Q: What surface does this nanobody cover on its target, a MafI family immunity protein from Pseudomonas?

The target sequence is: MSRDDVFVEKSLTALLEELESQPEMAIFFASDILGYEDTLSNIREWLEDDGEYGLAYEVMVSLLERFDFKISGKSAVRLLEVGLYFGYKTDLESDRDLDWRT

The starting nanobody is: QVQLVESGGGLVQAGGSLRLSCAASGRVFSSTVMGWFRRAPGKEREFVATIDSSGDTTFYTDSVKGRFTISRDHAKNTVSLQMNSLRPEDTAVYYCAAGFVIVRDDYSLFYSYWGQGTRVTVSA

Computed backbone of the complex, before any changes:
Amino acid sequence: MSRDDVFVEKSLTALLEELESQPEMAIFFASDILGYEDTLSNIREWLEDDGEYGLAYEVMVSLLERFDFKISGKSAVRLLEVGLYFGYKTDLESDRDLDWRT
Amino acid sequence: QVQLVESGGGLVQAGGSLRLSCAASGRVFSSTVMGWFRRAPGKEREFVATIDSSGDTTFYTDSVKGRFTISRDHAKNTVSLQMNSLRPEDTAVYYCAAGFVIVRDDYSLFYSYWGQGTRVTVSA
Repeated sequence: MSRDDVFVEKSLTALLEELESQPEMAIFFASDILGYEDTLSNIREWLEDDGEYGLAYEVMVSLLERFDFKISGKSAVRLLEVGLYFGYKTDLESDRDLDWRT
Repeated sequence: QVQLVESGGGLVQAGGSLRLSCAASGRVFSSTVMGWFRRAPGKEREFVATIDSSGDTTFYTDSVKGRFTISRDHAKNTVSLQMNSLRPEDTAVYYCAAGFVIVRDDYSLFYSYWGQGTRVTVSA
């Protein structure tokens, strides 16, 4: 695990903990098929077990865009830093999946 | 990451059956919710069916309940849609989709991969 991967993992884990502290948001999820808890559990697995930091980042950004989660200013700054890291390393289109790297 | 290729579309008479298949590839297939959407000419894309990552939980739009069955095979990384008792109004391009978040009430996929679609035409 590179030094940048440690920073990314820690930053996204801290944000994930903030999302996990807001169970009132569960009512906006389709709980009968993929609920709030399962969604966040998938993200944790990607971060801790799979090394899928890019996927975790993109899904967390999508959550913040679509739901009114509250996040700290510190987490917002860390998320921007992670986004700059991924933007430098890859040039992903948020609404295009055809260009995904392996 | 996830590539989706649909097959099995075609022309069928009303009352007939078709089975659509969607081959998925990618590292995180087992973590996705899979679904089928369709777009009839001149209409917006609409939800048809979805299946959770384990394959145990399914949901269908009302107009297809009892006629369509969604299933997934983790060993083959495929999702299928068995369509029985087809009607002319089922005529559409059917899209396979994969996602990681599903919004309540419209079962739209947030972060999604989409196939290019397979055409189903149901003649009277």

A: It covers a largely hydrophobic patch, including the target's helical residues F28, W46, L55, V59 and L63 and loop residues A30, I33, L34 and F67. Charged residues such as D32, D50, E58 and R66 also line the site. Numbering is sequential along each chain, without an antibody scheme. Every structure and outcome here is computed, and nothing is measured.

Q: What does F110Y, in the binder's CDR3, do?

A: It leaves predicted binding about the same. F110 rests against the target's R66 and F67. Tyrosine keeps the aromatic ring, which may be why it is tolerated, but the variant's pose is too uncertain to assign contacts. The start remains the running best.

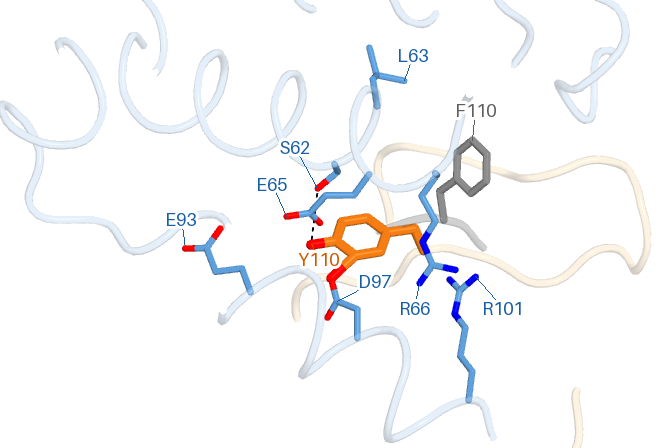
F110Y is shown with the old side chain in gray, the new in orange, and target residues including S62, L63 and R66 in blue. Here and below, any dashes link polar atoms that lie close in one sampled model; a bond that most other predictions lack is treated as absent in the text.

Q: And V101Q, in the same loop?

A: This variant is predicted to bind more weakly. V101 sits among the target's F29, L63 and F67. Glutamine cannot be placed reliably, but a polar amide probably suits those oily neighbors poorly. Valine stays.

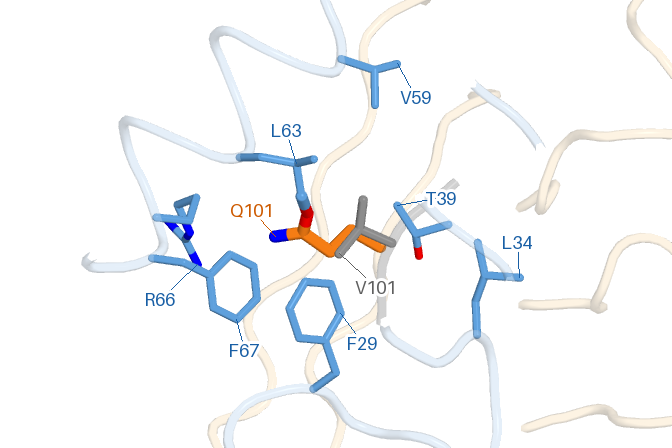
V101Q is shown with the target's F29, L63 and F67.

Q: How does R104P fare, further along CDR3?

A: The calculation disfavors it, so arginine stays. R104 touches the target's F28 and F29, and its backbone hydrogen-bonds to that of F28. Proline removes both the long side chain and the backbone NH. Either could matter, and there is no dependable pose to separate them.

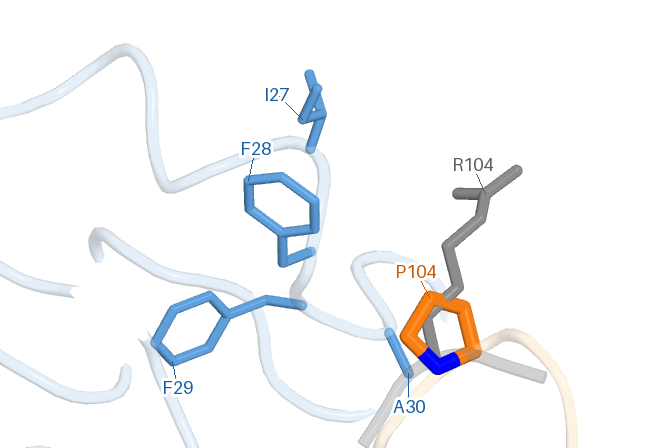
R104P appears beside target residues I27, F28, F29 and A30.

Q: What about I102F, also in CDR3?

A: It is predicted to bind more tightly and becomes the running best. Phenylalanine keeps the backbone hydrogen bond to the target's A30, while its packing shifts from A30 and I33 to I33 and L34. The larger ring may cover this hydrophobic loop better. Elsewhere, binder V103 gains contact with target F67, although binder Y107 loses touch with A30, F110 with F67, and Y111 loses its hydrogen bond to E58.

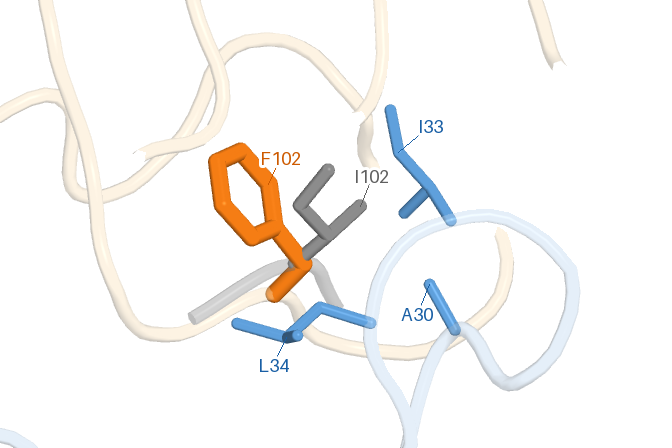
I102F is shown with the target's A30, I33 and L34.

Q: What happens with S112L, near the end of CDR3?

A: This is a predicted gain, and it is carried forward. Serine has no consistent target contact, whereas leucine lies against the target's E58, perhaps because its reach and shape fit the nonpolar part of that side chain. Binder Q1 also gains a backbone hydrogen bond to target E52, and binder Y107 regains contact with A30.

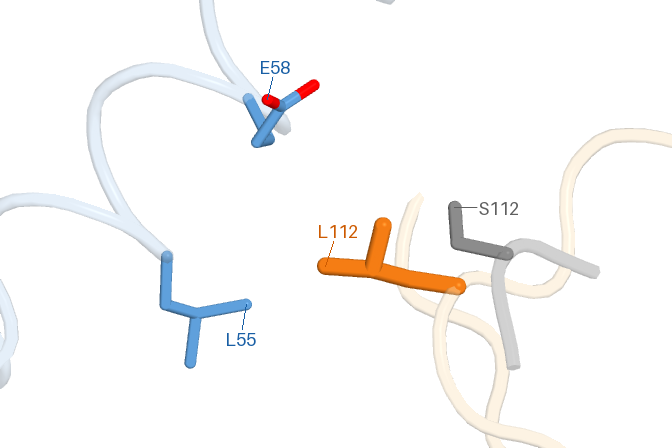
S112L appears with target residues L55 and E58.

Q: And F100L, near the beginning of CDR3?

A: The predicted loss is large, so phenylalanine stays. F100 nestles against the target's W46, L55 and V59. The variant has no trustworthy pose, but since leucine is also hydrophobic, this patch seems to need the size or flat face of a ring.

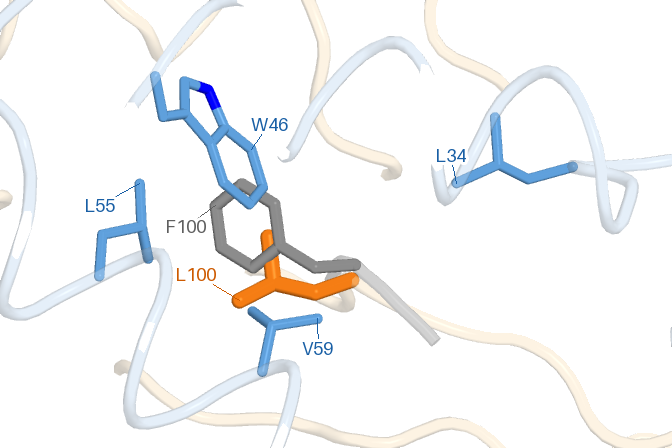
F100L is shown among the target's L34, W46, L55 and V59.

Q: What does the same replacement do at another CDR3 position, F110L?

A: It is predicted to bind far more weakly and is dropped. In the running best, F110 leans on the target's R66, and leucine's placement is unresolved. With tyrosine tolerated earlier, the likely preference is for an aromatic ring, which can lie favorably against arginine.

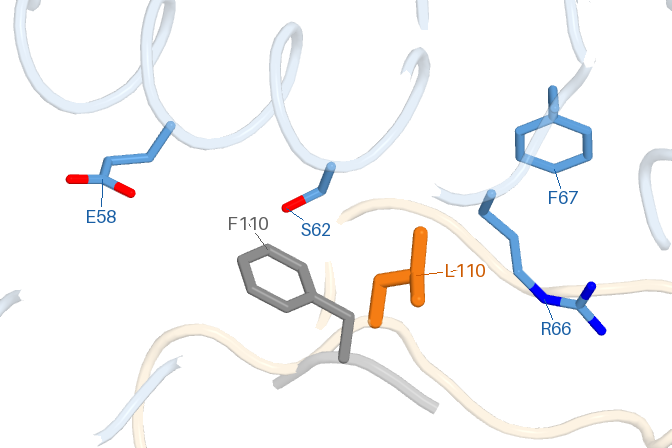
F110L appears with target residues E58, S62, R66 and F67.

Q: How about R27K, in CDR1?

A: It is predicted to be harmless, and the running best is unchanged. R27 touches the target's D50 and forms a salt bridge with it, while lysine only grazes D50. That bridge may contribute little, or a nearby positive charge may be enough.

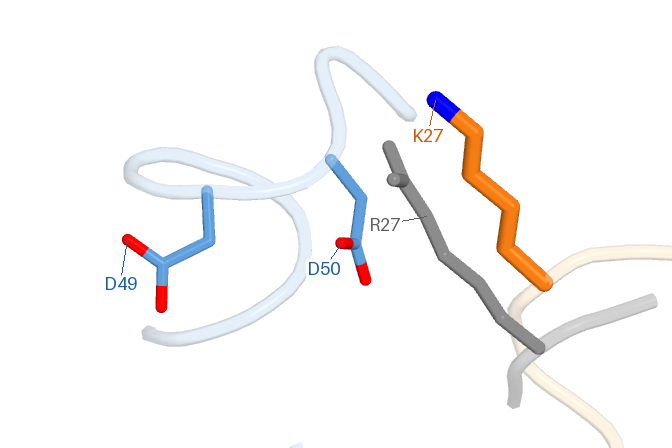
R27K is shown beside the target's D49 and D50.

Q: Back in CDR3, what comes of V103L?

A: A predicted loss, so valine is kept. Both side chains touch the target's F67, and the contacts do not explain the difference. Leucine's extra length or different branching may fit the loop less well.

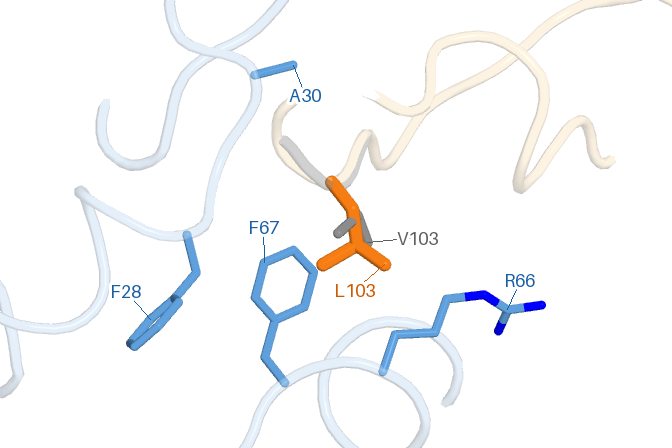
V103L appears with target residues F28, A30, R66 and F67.

Q: What about the binder's D52I, in CDR2?

A: The calculation strongly disfavors it, and aspartate stays. Both residues touch the target's I33. Binder R104 gains contact with target F29, but binder V33 loses L34, F59 loses D32, and Q1 loses its hydrogen bond to E52. These scattered changes suggest that isoleucine disturbs how the nanobody sits, despite offering I33 a hydrophobic partner.

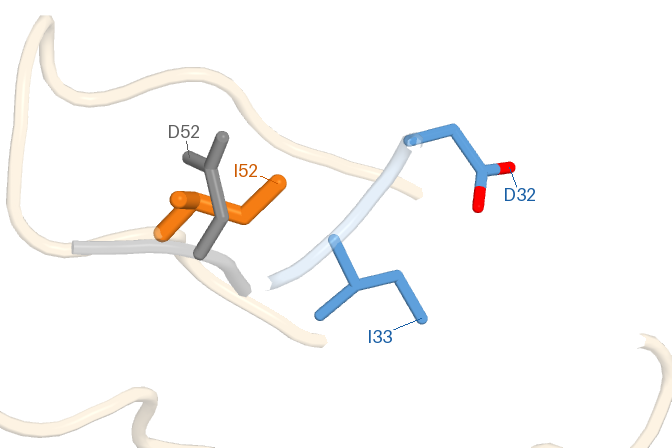
D52I is shown with the target's D32 and I33.

Q: How does R104I, in CDR3, compare?

A: It is predicted to be very harmful and is set aside. In the running best, R104 hydrogen-bonds to the backbone of target I27 and pairs its own backbone with that of F28. Isoleucine's pose is uncertain. Unlike proline it retains a backbone NH, so the two losses together suggest that the arginine side chain itself matters.

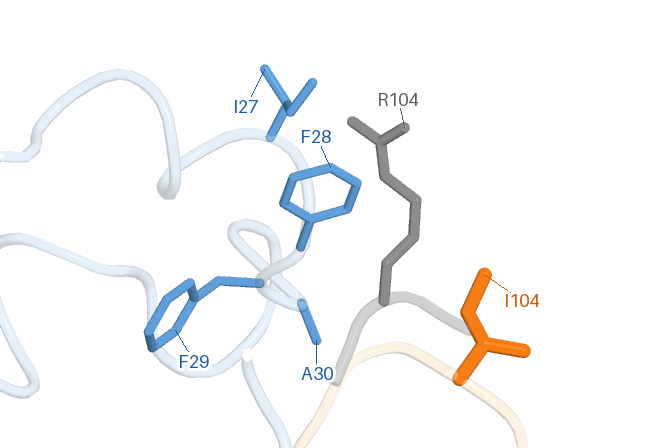
R104I is laid onto the earlier design's pose, with target residues I27, F28, F29 and A30.

Q: And Y107H, in the same loop?

A: Predicted binding is essentially unchanged, and tyrosine stays. Y107 touches the target's A30, D32 and I33 and hydrogen-bonds to D32. Histidine keeps all but the A30 contact, so another ring that donates a hydrogen bond seems sufficient. Binder Q1's bond to target E52 and binder R27's salt bridge with D50 disappear without evident cost.

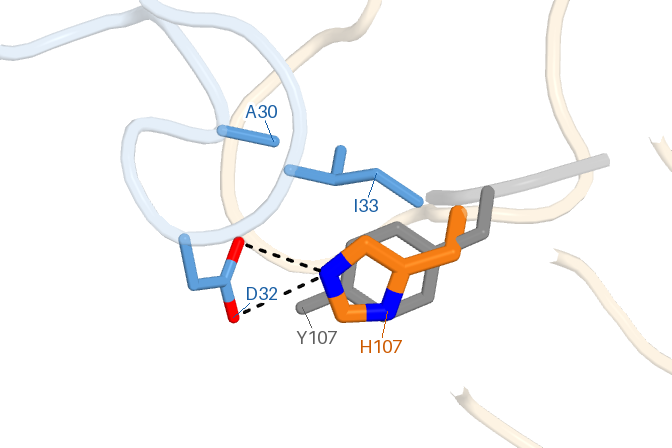
Y107H appears beside the target's A30, D32 and I33.

Q: What does F59E do in CDR2?

A: This variant is predicted to bind more weakly and is not kept. F59 lies against the target's D32 and I33. Glutamate gives up that packing and puts a negative charge near D32, probably causing repulsion. Binder Y107 also loses contact with target A30.

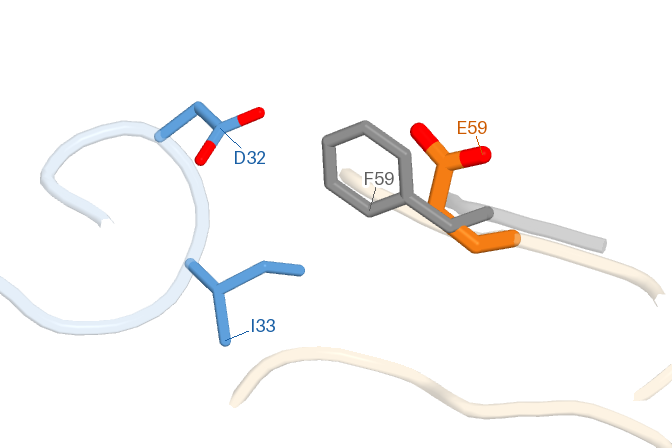
F59E is shown with target residues D32 and I33.

Q: And F59Y at that position?

A: The calculation finds it neutral, so the running best keeps phenylalanine. Tyrosine preserves the contact with target I33 and hydrogen-bonds to D32. The ring seems to be the useful part, and the new bond may merely replace one with water.

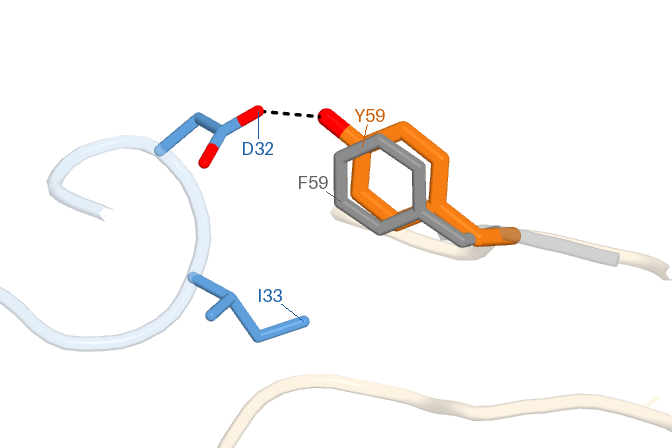
F59Y appears beside the target's D32 and I33.

Q: What happens with L112I, in CDR3?

A: It brings a large predicted loss, and leucine stays. L112 rests on the target's E58, while the isoleucine variant cannot be positioned with confidence. The two are isomers, so shape probably counts here, and branching next to the backbone may fit poorly.

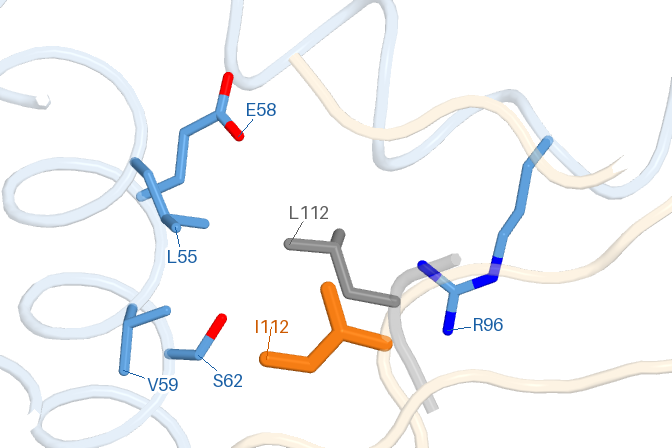
L112I is shown with target residues including L55, E58, V59 and S62.

Q: How does L109G fare, in the same loop?

A: It is favored by the calculation and becomes the running best. Neither residue makes a lasting contact with the target, but binder V103 now reaches target R66. Glycine may let CDR3 settle differently, an indirect effect that the contacts alone cannot establish.

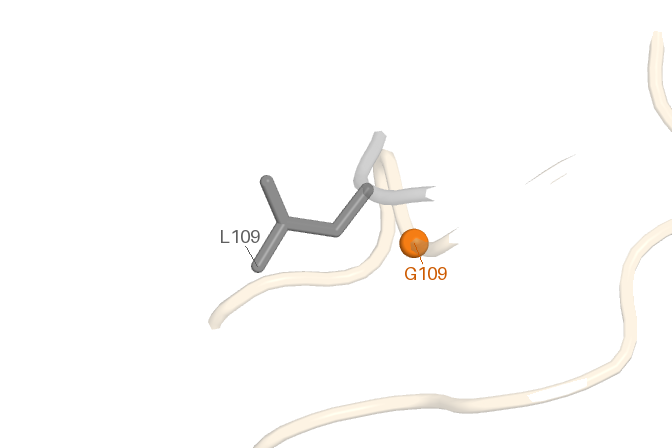
L109G is shown with no target residue close enough to be drawn.

Q: What about Y107D, also in CDR3?

A: Predicted binding is far weaker, so tyrosine is retained. Its ring meets the target's A30, D32 and I33, with a hydrogen bond to D32. No reliable pose emerges for aspartate, but it lacks the ring and donor that tyrosine and histidine share, and its charge probably repels D32.

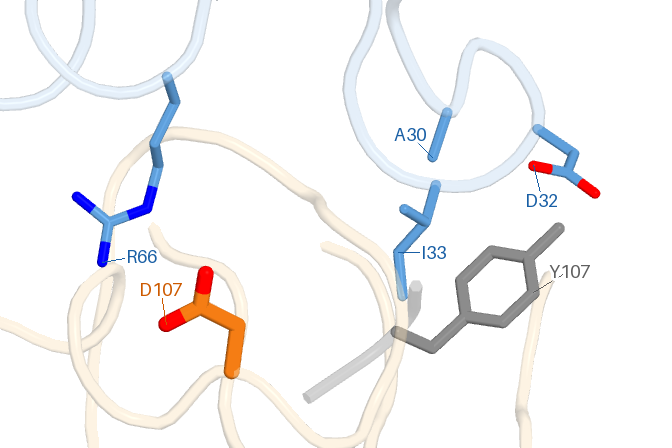
Y107D is laid onto the earlier design's pose, with the target's A30, D32, I33 and R66.

Q: And V28R, in CDR1?

A: There is no clear predicted gain or loss, and valine stays. V28 only brushes the target's W46, E52 and L55, whereas arginine reaches E45 and D50 and forms salt bridges with both. The cost of taking those charges out of water may cancel their attraction.

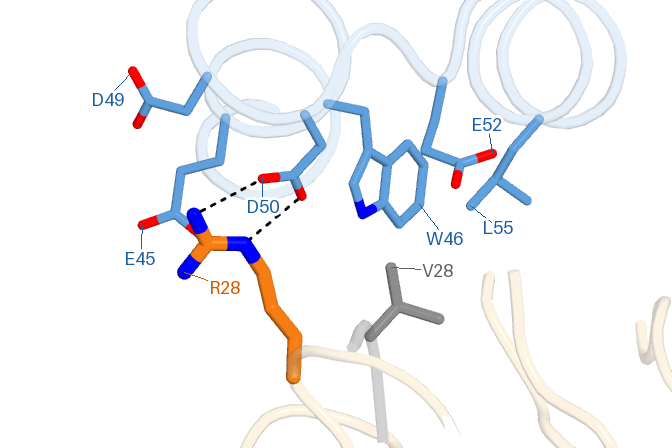
V28R appears with target residues including E45, W46, D50, E52 and L55.

Q: What does V103T do in CDR3?

A: It is predicted to be harmless but is not carried forward. V103 touches the target's R66 and F67, and threonine keeps only F67. Threonine has nearly valine's shape, so alongside the loss with leucine, this suggests that compactness matters more here than hydrophobicity.

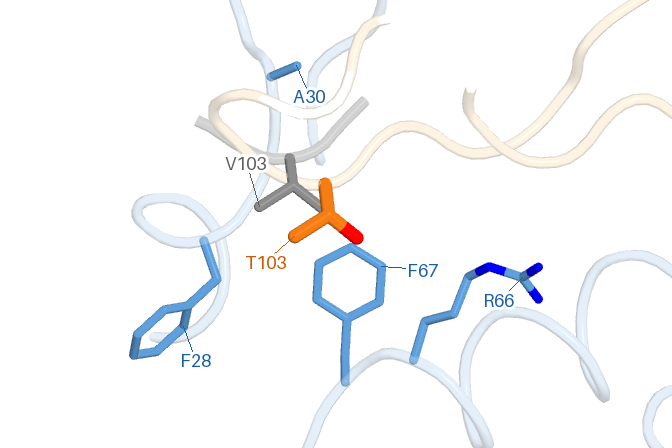
V103T is shown with the target's F28, A30, R66 and F67.

Q: Which design is best overall?

A: The one carrying I102F, S112L and L109G, which is predicted to bind far more tightly than the start and has a confidently modelled interface.

Its sequence is: QVQLVESGGGLVQAGGSLRLSCAASGRVFSSTVMGWFRRAPGKEREFVATIDSSGDTTFYTDSVKGRFTISRDHAKNTVSLQMNSLRPEDTAVYYCAAGFVFVRDDYSGFYLYWGQGTRVTVSA

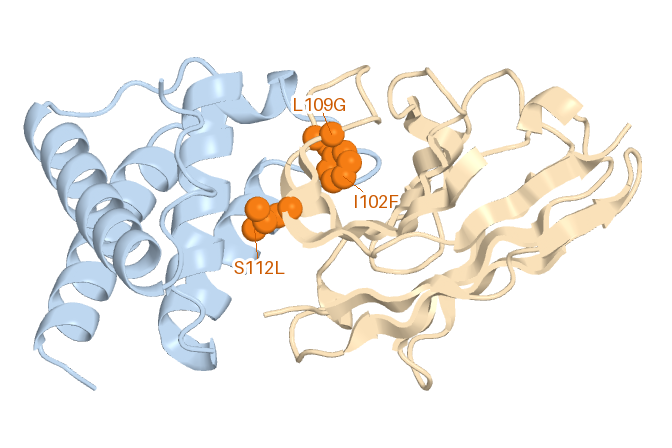
The whole final complex is shown with the target in pale blue, the binder in pale orange, and side chains that differ from the start as orange spheres.

Q: What does this target want from a binder?

A: The predictions favor an interface carried by CDR3, with hydrophobic side chains of particular shapes. They favor rings at binder position 100 against the target's W46, L55 and V59, at 102 against I33 and L34, and at 110 against R66. They also favor valine at 101 beside target L63 and F67, a compact branched residue at 103, glycine over leucine at 109, and leucine at 112 beside target E58. The backbones of binder F102 and R104 pair with target A30 and F28, with arginine preferred at 104.

Around the target's D32 and I33, the calculation prefers an aromatic residue at binder position 59, a hydrogen-bonding ring at 107, and aspartate over isoleucine at 52. It disfavors acidic residues at 59 and 107, glutamine at 101, leucine at 100, 103 or 110, proline or isoleucine at 104, and isoleucine at 112. Extra salt bridges from CDR1 bring no predicted gain.